# Designing a nanobody against LP1G.18

The starting design is a 122-residue nanobody (VHH) that sits against a mostly helical surface of LP1G.18, a protein from Lysinibacillus.

Target: MILVINEKESAVLALHLAIMRKSYKKLIKRDYKARRDVLMQSYDYLLEMVKEAVESENEVNEVHLDELDREVLCAVLSSYVDKLGEIDLNEEMIEQLQTMKELELRCKELMQCEHETA

Starting binder: QVQLQESGGGLVQAGGSLRLSCAVSGSFSSIFIMDWYRQAPGKQRELVASLILSLYADYADSVKGRFTITRDNAKNTVYLQMNSLKPEDTAVYYCHAKTFFGLGDDSADQYWGQGTQVTVSS

This is the structural model for those sequences.
Amino acid sequence: MILVINEKESAVLALHLAIMRKSYKKLIKRDYKARRDVLMQSYDYLLEMVKEAVESENEVNEVHLDELDREVLCAVLSSYVDKLGEIDLNEEMIEQLQTMKELELRCKELMQCEHETA
Amino acid sequence: QVQLQESGGGLVQAGGSLRLSCAVSGSFSSIFIMDWYRQAPGKQRELVASLILSLYADYADSVKGRFTITRDNAKNTVYLQMNSLKPEDTAVYYCHAKTFFGLGDDSADQYWGQGTQVTVSS
Repeated sequence: MILVINEKESAVLALHLAIMRKSYKKLIKRDYKARRDVLMQSYDYLLEMVKEAVESENEVNEVHLDELDREVLCAVLSSYVDKLGEIDLNEEMIEQLQTMKELELRCKELMQCEHETA
Repeated sequence: QVQLQESGGGLVQAGGSLRLSCAVSGSFSSIFIMDWYRQAPGKQRELVASLILSLYADYADSVKGRFTITRDNAKNTVYLQMNSLKPEDTAVYYCHAKTFFGLGDDSADQYWGQGTQVTVSS
């Protein structure tokens, strides 16, 4: 699957993936050692691809996502959106939250075909 | 906020089966990890099964091949299918969820259900 992101989406996503990395690492560190490496590799792949998109001169960039990448991204976006909806935000953070909400919806749409297996 | 409610426990003879359900209210899509724990009288609570996202299921050695954890996103529910039950599986079973919210340094938020009793007679 391909996630298509513009310059603004790339910048907001790169910033928040970088900020959330420590919390993500703590989440997976204790009882999930067998899966820790693939879960961190997926997160760091997302972060690296989005940072490369920020550094590019392209108005739009394509990020290739495997099944794990999509699930990690969607869970991160949902957690961010839920948590920021609970606090007072300044105007810049409100715009960033709106960008992340739009990305969350797009990610959930990408995952919909995975729910049709019976 | 996330709330968890277990159901499906009860009394069953050895060799029988039960399916536990964990109904989730609140933000189901933000849950990264769903676990089942159990606690027998006089013992410490132990991890039985873990499901990371919808992809990775891991099990305690004592239940491998007999128990299966699954997630139904359409029903906001997690299941533990328990087959070939033994008296040693008798315990209170707890549903547990982890999200990661970085409020302060305390790591991911955790949520526990109230537990459901499983009793396996010999």

Numbering is sequential along each chain rather than by an antibody scheme. Every structure and effect described here comes from comparing predicted complexes, and none is measured.

In CDR1, the binder's F32 rests on target Y24, L27, I28 and L39, while nearby serines hydrogen-bond to target S78, S79 and D82. CDR2 covers target Y32, R35 and the helix around E71. In CDR3, F100 lies against target M20, S23, Y24, L27 and V76, and D109 pairs with target K83. Each trial modifies the parent, meaning the best design so far.

## 1. S30->T + Y56->F

If the binder undergoes S30->T + Y56->F, its complex with the target is predicted to form about as readily, so the parent stays. In CDR1, T30 still touches target S78, S79 and D82 but loses the serine's hydrogen bonds. In CDR2, F56 keeps target R35, V38 and L68 and adds L39. Extra packing may offset the lost polar contacts.

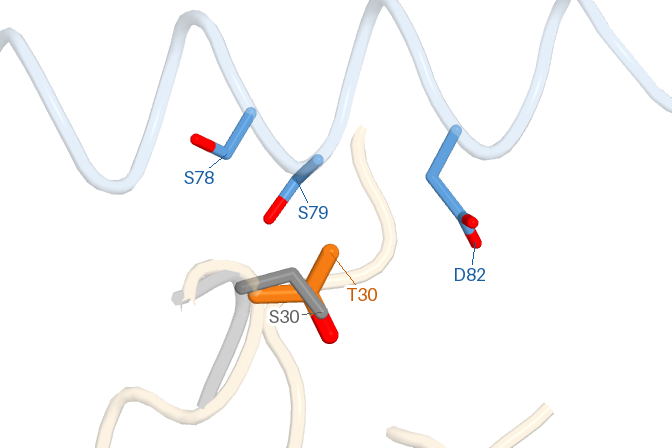
S30->T beside target S78, S79 and D82, with the old side chain gray, the new one orange and target residues blue. Each close-up shows one of several predicted models, with close polar atoms joined by dashes; only those that persist from model to model count as bonds in the text.

## 2. S29->F

According to the prediction, S29->F makes the binder better at holding the target, and this variant becomes the parent. The CDR1 serine hydrogen-bonded to target S78, whereas the ring reaches C74, K108, M111 and Q112. Covering sulfur-containing side chains and the carbon stems of polar ones probably repays the lost bond.

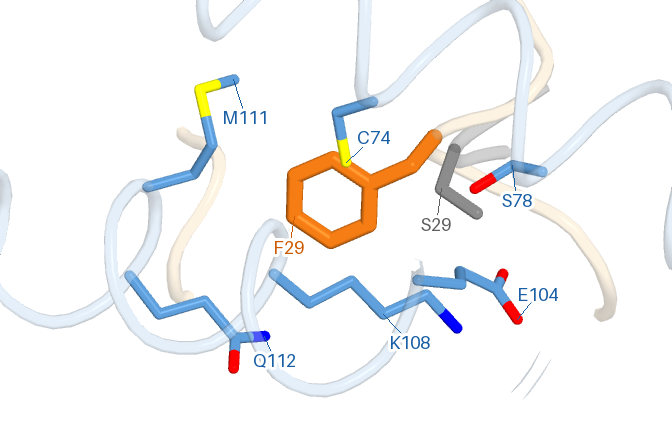
S29->F with target C74, S78, K108, M111 and Q112.

## 3. I33->F + L53->P

With I33->F + L53->P, predicted binding weakens sharply, and both are discarded. F33 in CDR1 keeps target Y32 and adds L27, which the binder's F32 gives up. P53 in CDR2 keeps target E71 but loses V72. The new ring may displace its neighbor, or proline may distort the loop; the pair cannot be separated.

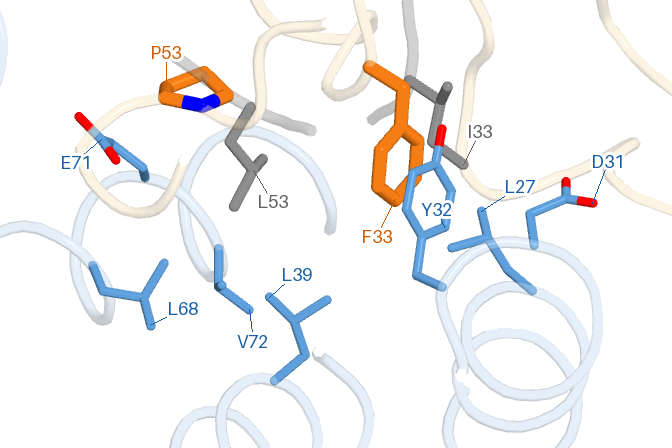
I33->F + L53->P with target L27, Y32, E71 and V72.

## 4. Y56->F

Put simply, Y56->F is expected to leave the binder sticking to the target much as before, and it is not kept. Either ring lies against target R35. Here and in trial 1, the tyrosine hydroxyl appears dispensable.

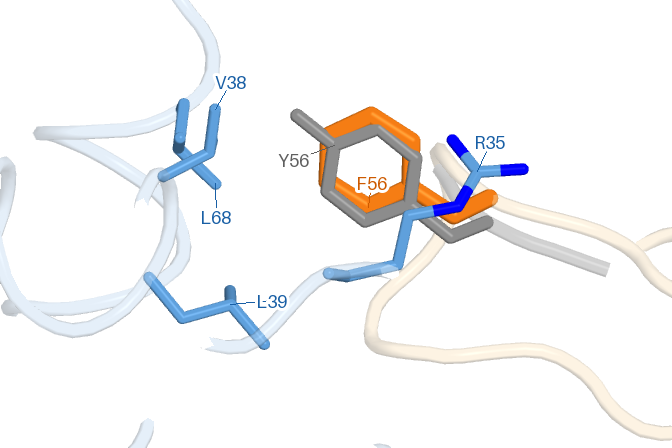
Y56->F with target R35, V38, L39 and L68.

## 5. S50->Y + Y56->Q

Once S50->Y + Y56->Q is made, the binder is predicted to grip far more loosely than the parent, which stays. S50 in CDR2 touched and hydrogen-bonded to target Y32, while Y50 only grazes A34. Q56 stays against target R35 and adds a hydrogen bond to it. Excess bulk at 50, the missing ring at 56, or both could be responsible.

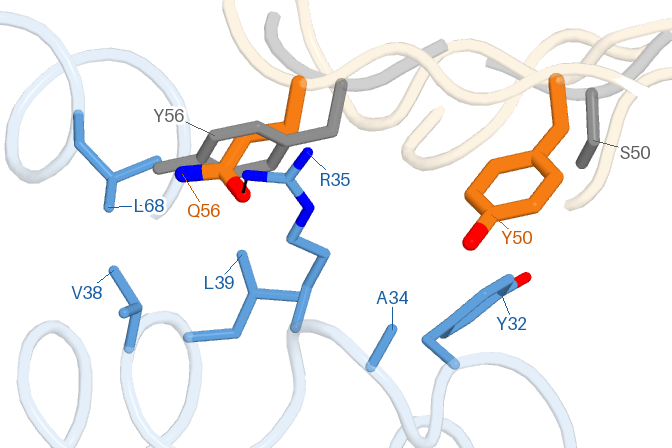
S50->Y + Y56->Q with target Y32, A34 and R35.

## 6. L51->V

In the L51->V variant, modelled recognition of the target is intact but no better, so the parent is unchanged. The CDR2 leucine only brushed target Y32, and valine makes no consistent contact. This position seems to contribute little directly.

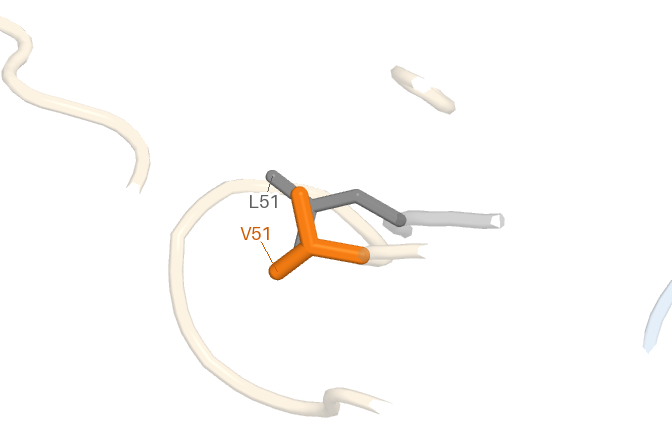
L51->V, with no target residue close enough to be drawn.

## 7. L55->I

If the binder undergoes L55->I, the complex should form about as readily in the model, and the parent keeps its leucine. Both isomers lie against target E67, L68 and E71. This part of CDR2 apparently accepts either branching pattern in a nonpolar side chain of this size.

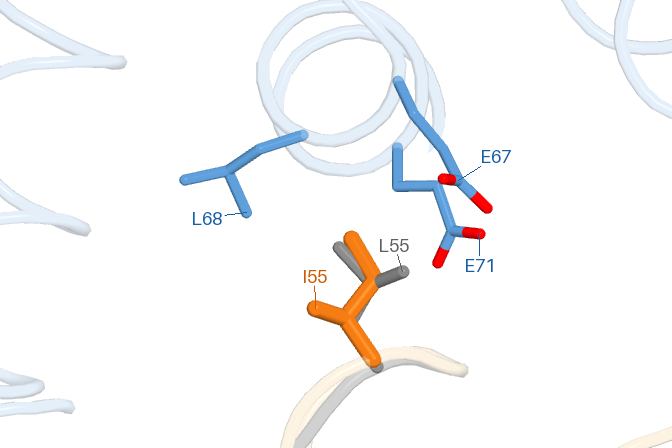
L55->I with target E67, L68 and E71.

## 8. F101->N

The prediction is that F101->N makes the binder better at holding the target, and it is carried forward. Asparagine keeps this CDR3 position's contact with target K83 but loses its backbone hydrogen bond to S23. Meanwhile, the binder's F100 gains contact with target S23, and G102 forms a backbone hydrogen bond to S79. The smaller side chain may let the loop settle more favorably.

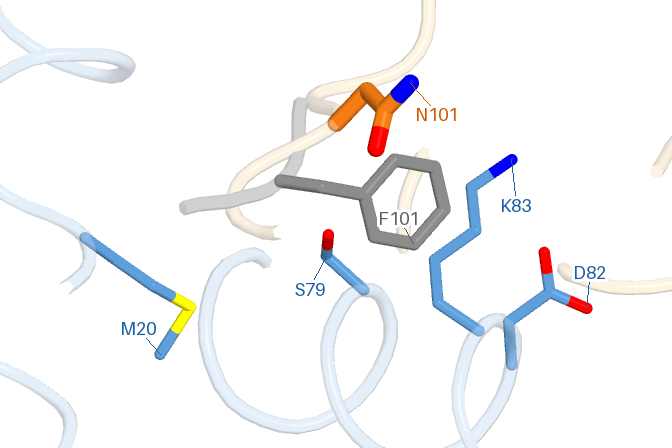
F101->N with target M20, S79, D82 and K83.

## 9. I33->G + G102->A

With I33->G + G102->A, computed binding improves, and both enter the parent. Glycine nearly abandons isoleucine's contact with target Y32. In CDR3, A102 meets target M20 and Y80, and its backbone hydrogen bond goes to S23 instead of S79. The binder's K98 also reaches target D31. The added methyl may fill a small nonpolar recess, and glycine may relieve crowding, but neither is tested alone.

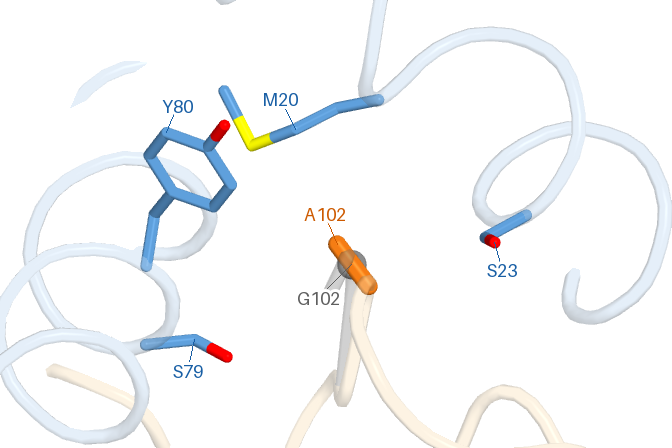
G102->A with target M20, S23, S79 and Y80.

## 10. F32->Y + L53->H

In short, F32->Y + L53->H is predicted to make the binder stick much less tightly, and the pair is dropped. The binder's new tyrosine hydrogen-bonds to target D31 but loses Y24 and L39. H53 keeps target E71 and V72 and hydrogen-bonds to Y24, while neighboring S54 loses its backbone bond to E71. Both replacements bring polar groups to largely nonpolar surfaces, where the new bonds may not repay the cost of shedding water.

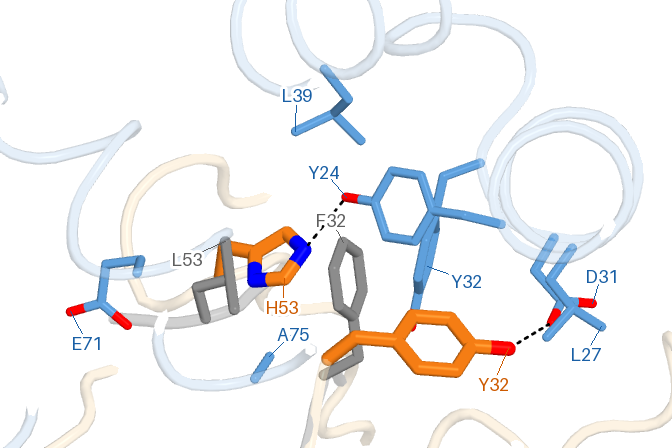
F32->Y + L53->H with target Y24, L27, D31, L39 and E71.

## 11. S54->T + K98->L

Once S54->T + K98->L is made, the modelled grip is about as tight as that of the parent, which remains in place. T54 in CDR2 preserves serine's hydrogen bonds to target E71 and adds packing there. L98 in CDR3 still touches target D31 but cannot form lysine's salt bridge. Either that bridge matters little or threonine compensates.

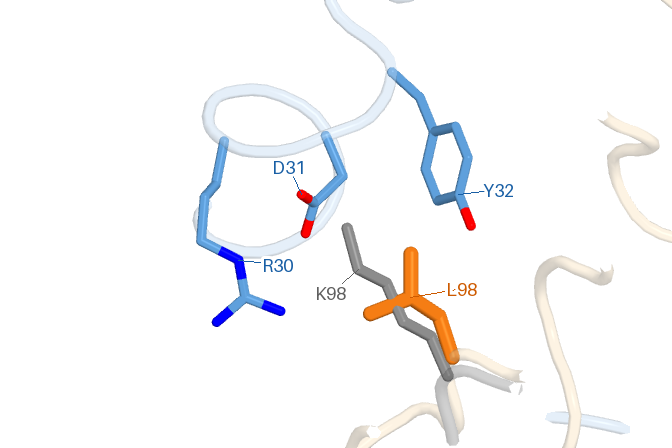
K98->L with target R30, D31 and Y32.

## 12. S30->N + S54->Y

In the S30->N + S54->Y variant, predicted recognition is poorer, so neither is retained. N30 keeps target S78 and S79 and adds hydrogen bonds to D82 and the S79 backbone. Y54 leaves target E71 for H115, and the binder's I52 loses target R35 and L39. A loosened CDR2 is a plausible cause, although N30 could share the blame.

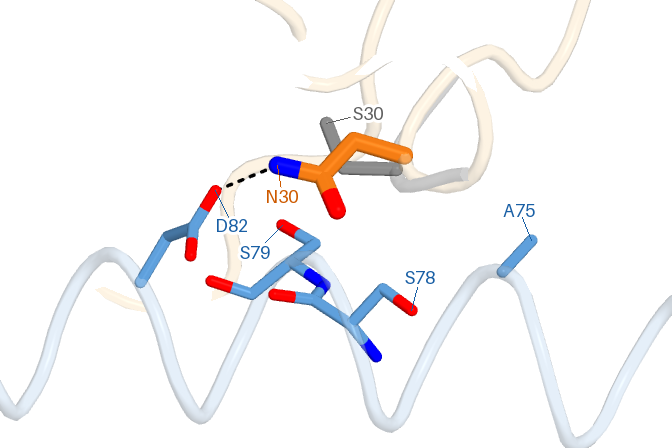
S30->N with target A75, S78, S79 and D82.

## 13. I31->Y + L55->Y

If the binder undergoes I31->Y + L55->Y, the complex is expected to form less readily, and the parent stands. I31 in CDR1 only skimmed target A75, and Y31 has no stable partner. Y55 keeps target E67 and L68 but loses E71, to which the binder's S54 also loses a hydrogen bond. The ring may fit this helix poorly, or Y31 may disturb its own loop.

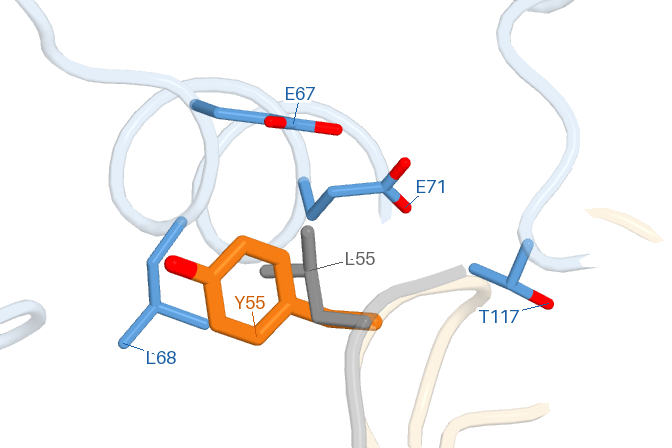
L55->Y with target E67, L68, E71 and T117.

## 14. G33->S

According to the model, G33->S makes the binder no better or worse at holding the target, so glycine stays. Serine touches and hydrogen-bonds to target Y32, which glycine hardly reached, while the binder's I52 loses target L39. There seems to be room for a small side chain, with no net benefit.

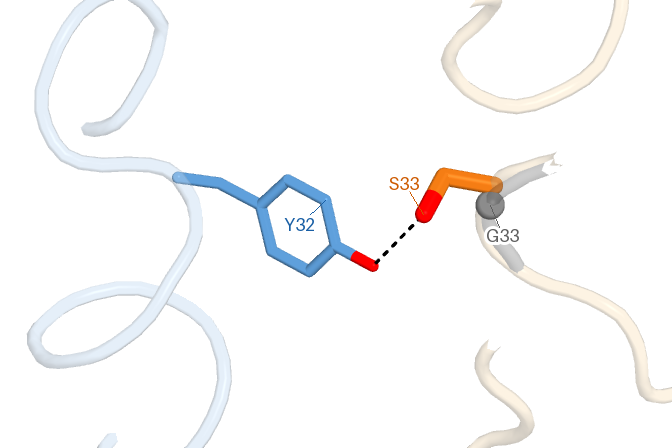
G33->S with target Y32.

## 15. D106->W

With D106->W, predicted binding holds steady, and the replacement is not adopted. The CDR3 aspartate hydrogen-bonded through its backbone to target R30, whereas tryptophan finds no lasting contact. Its ring probably stays outside the interface, and the lost bond seems to matter little.

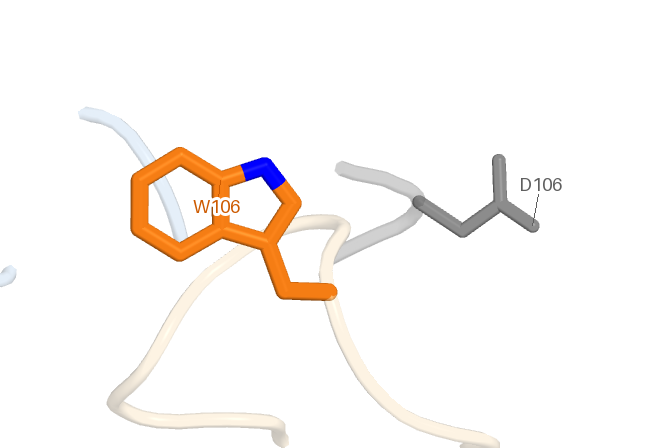
D106->W with the old binder laid onto the new pose and no target residue close enough to be drawn.

## 16. N101->D

Put simply, N101->D leaves the binder sticking about as before in the prediction, and asparagine is retained. Asparagine rested on target K83, while aspartate only grazes S23, S79 and K83. No salt bridge appears despite the nearby lysine, suggesting that small size matters more here than charge.

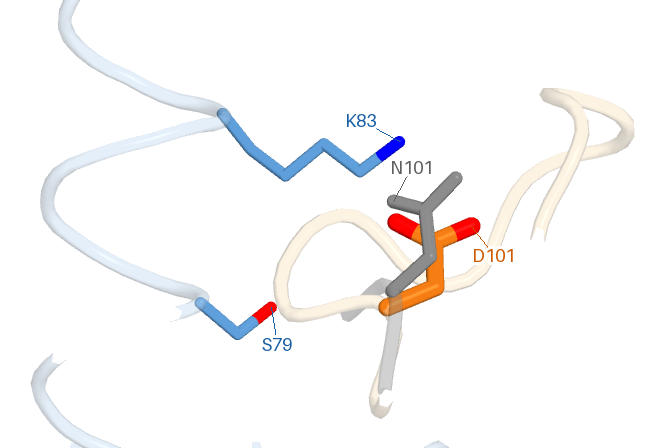
N101->D with target S79 and K83.

## 17. K98->F

Once K98->F is made, the binder is computed to grip more loosely than the parent, and the change is discarded. The ring trades lysine's packing and salt bridge at target D31 for contact with Y32. Further along CDR3, D106 loses target R30 and S107 loses target S23. Since leucine was tolerated alongside T54, the rigid ring may be unsettling the loop beyond simply removing a charge.

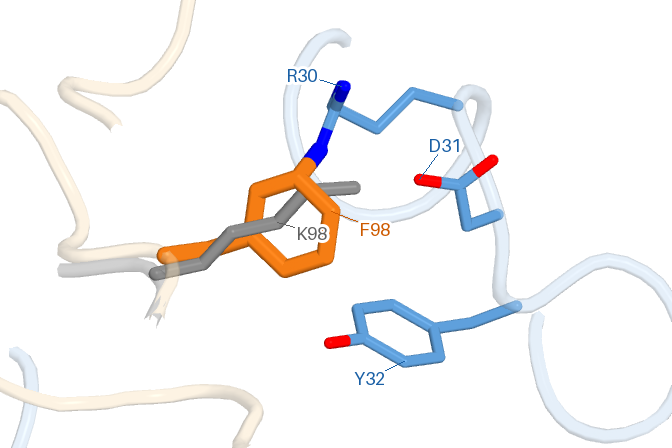
K98->F with target R30, D31 and Y32.

## What the target favors

The best design comes from trial 9 and carries S29->F + I33->G + F101->N + G102->A. It is predicted to bind far better than the start, with a confidently modelled interface.

Final binder: QVQLQESGGGLVQAGGSLRLSCAVSGSFFSIFGMDWYRQAPGKQRELVASLILSLYADYADSVKGRFTITRDNAKNTVYLQMNSLKPEDTAVYYCHAKTFNALGDDSADQYWGQGTQVTVSS

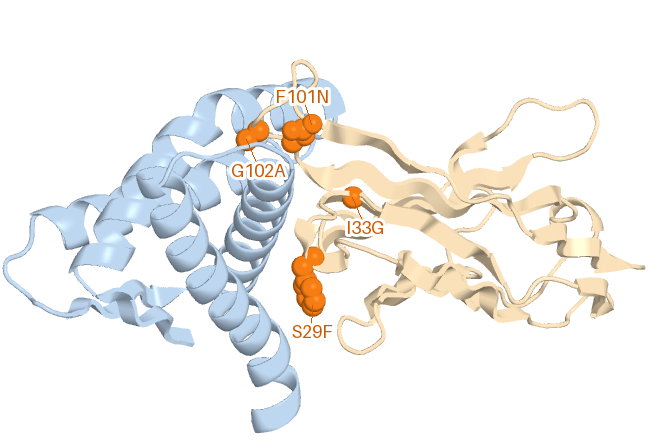
The whole final complex, with the target pale blue, the binder pale orange and side chains that differ from the start as orange spheres.

The predictions favor a nonpolar core, with the binder's F32 on target Y24, L27, I28 and L39, and F100 on target M20, Y24, L27 and V76. A further ring at binder position 29, covering target C74, K108 and M111, improves the modelled fit on its own.

In CDR2, they favor aliphatic side chains at 52, 53 and 55, serine or threonine at 54 to hydrogen-bond with target E71, and either aromatic ring tried at 56 against target R35. Small residues suit binder positions 33, 101 and 102, with alanine at 102 meeting target M20 and Y80. Salt bridges from binder D58, K98 and D109 to target R35, D31 and K83 complete the interface, though the one from K98 may be dispensable.

The predictions argue against phenylalanine at binder position 98. Judging from paired replacements only, they also discourage large rings at 31, 33, 50, 54 and 55, tyrosine at 32, proline or histidine at 53, and glutamine at 56. Several of these variants gain hydrogen bonds yet fare worse, so new polar contacts appear to be a poor trade for disturbed packing.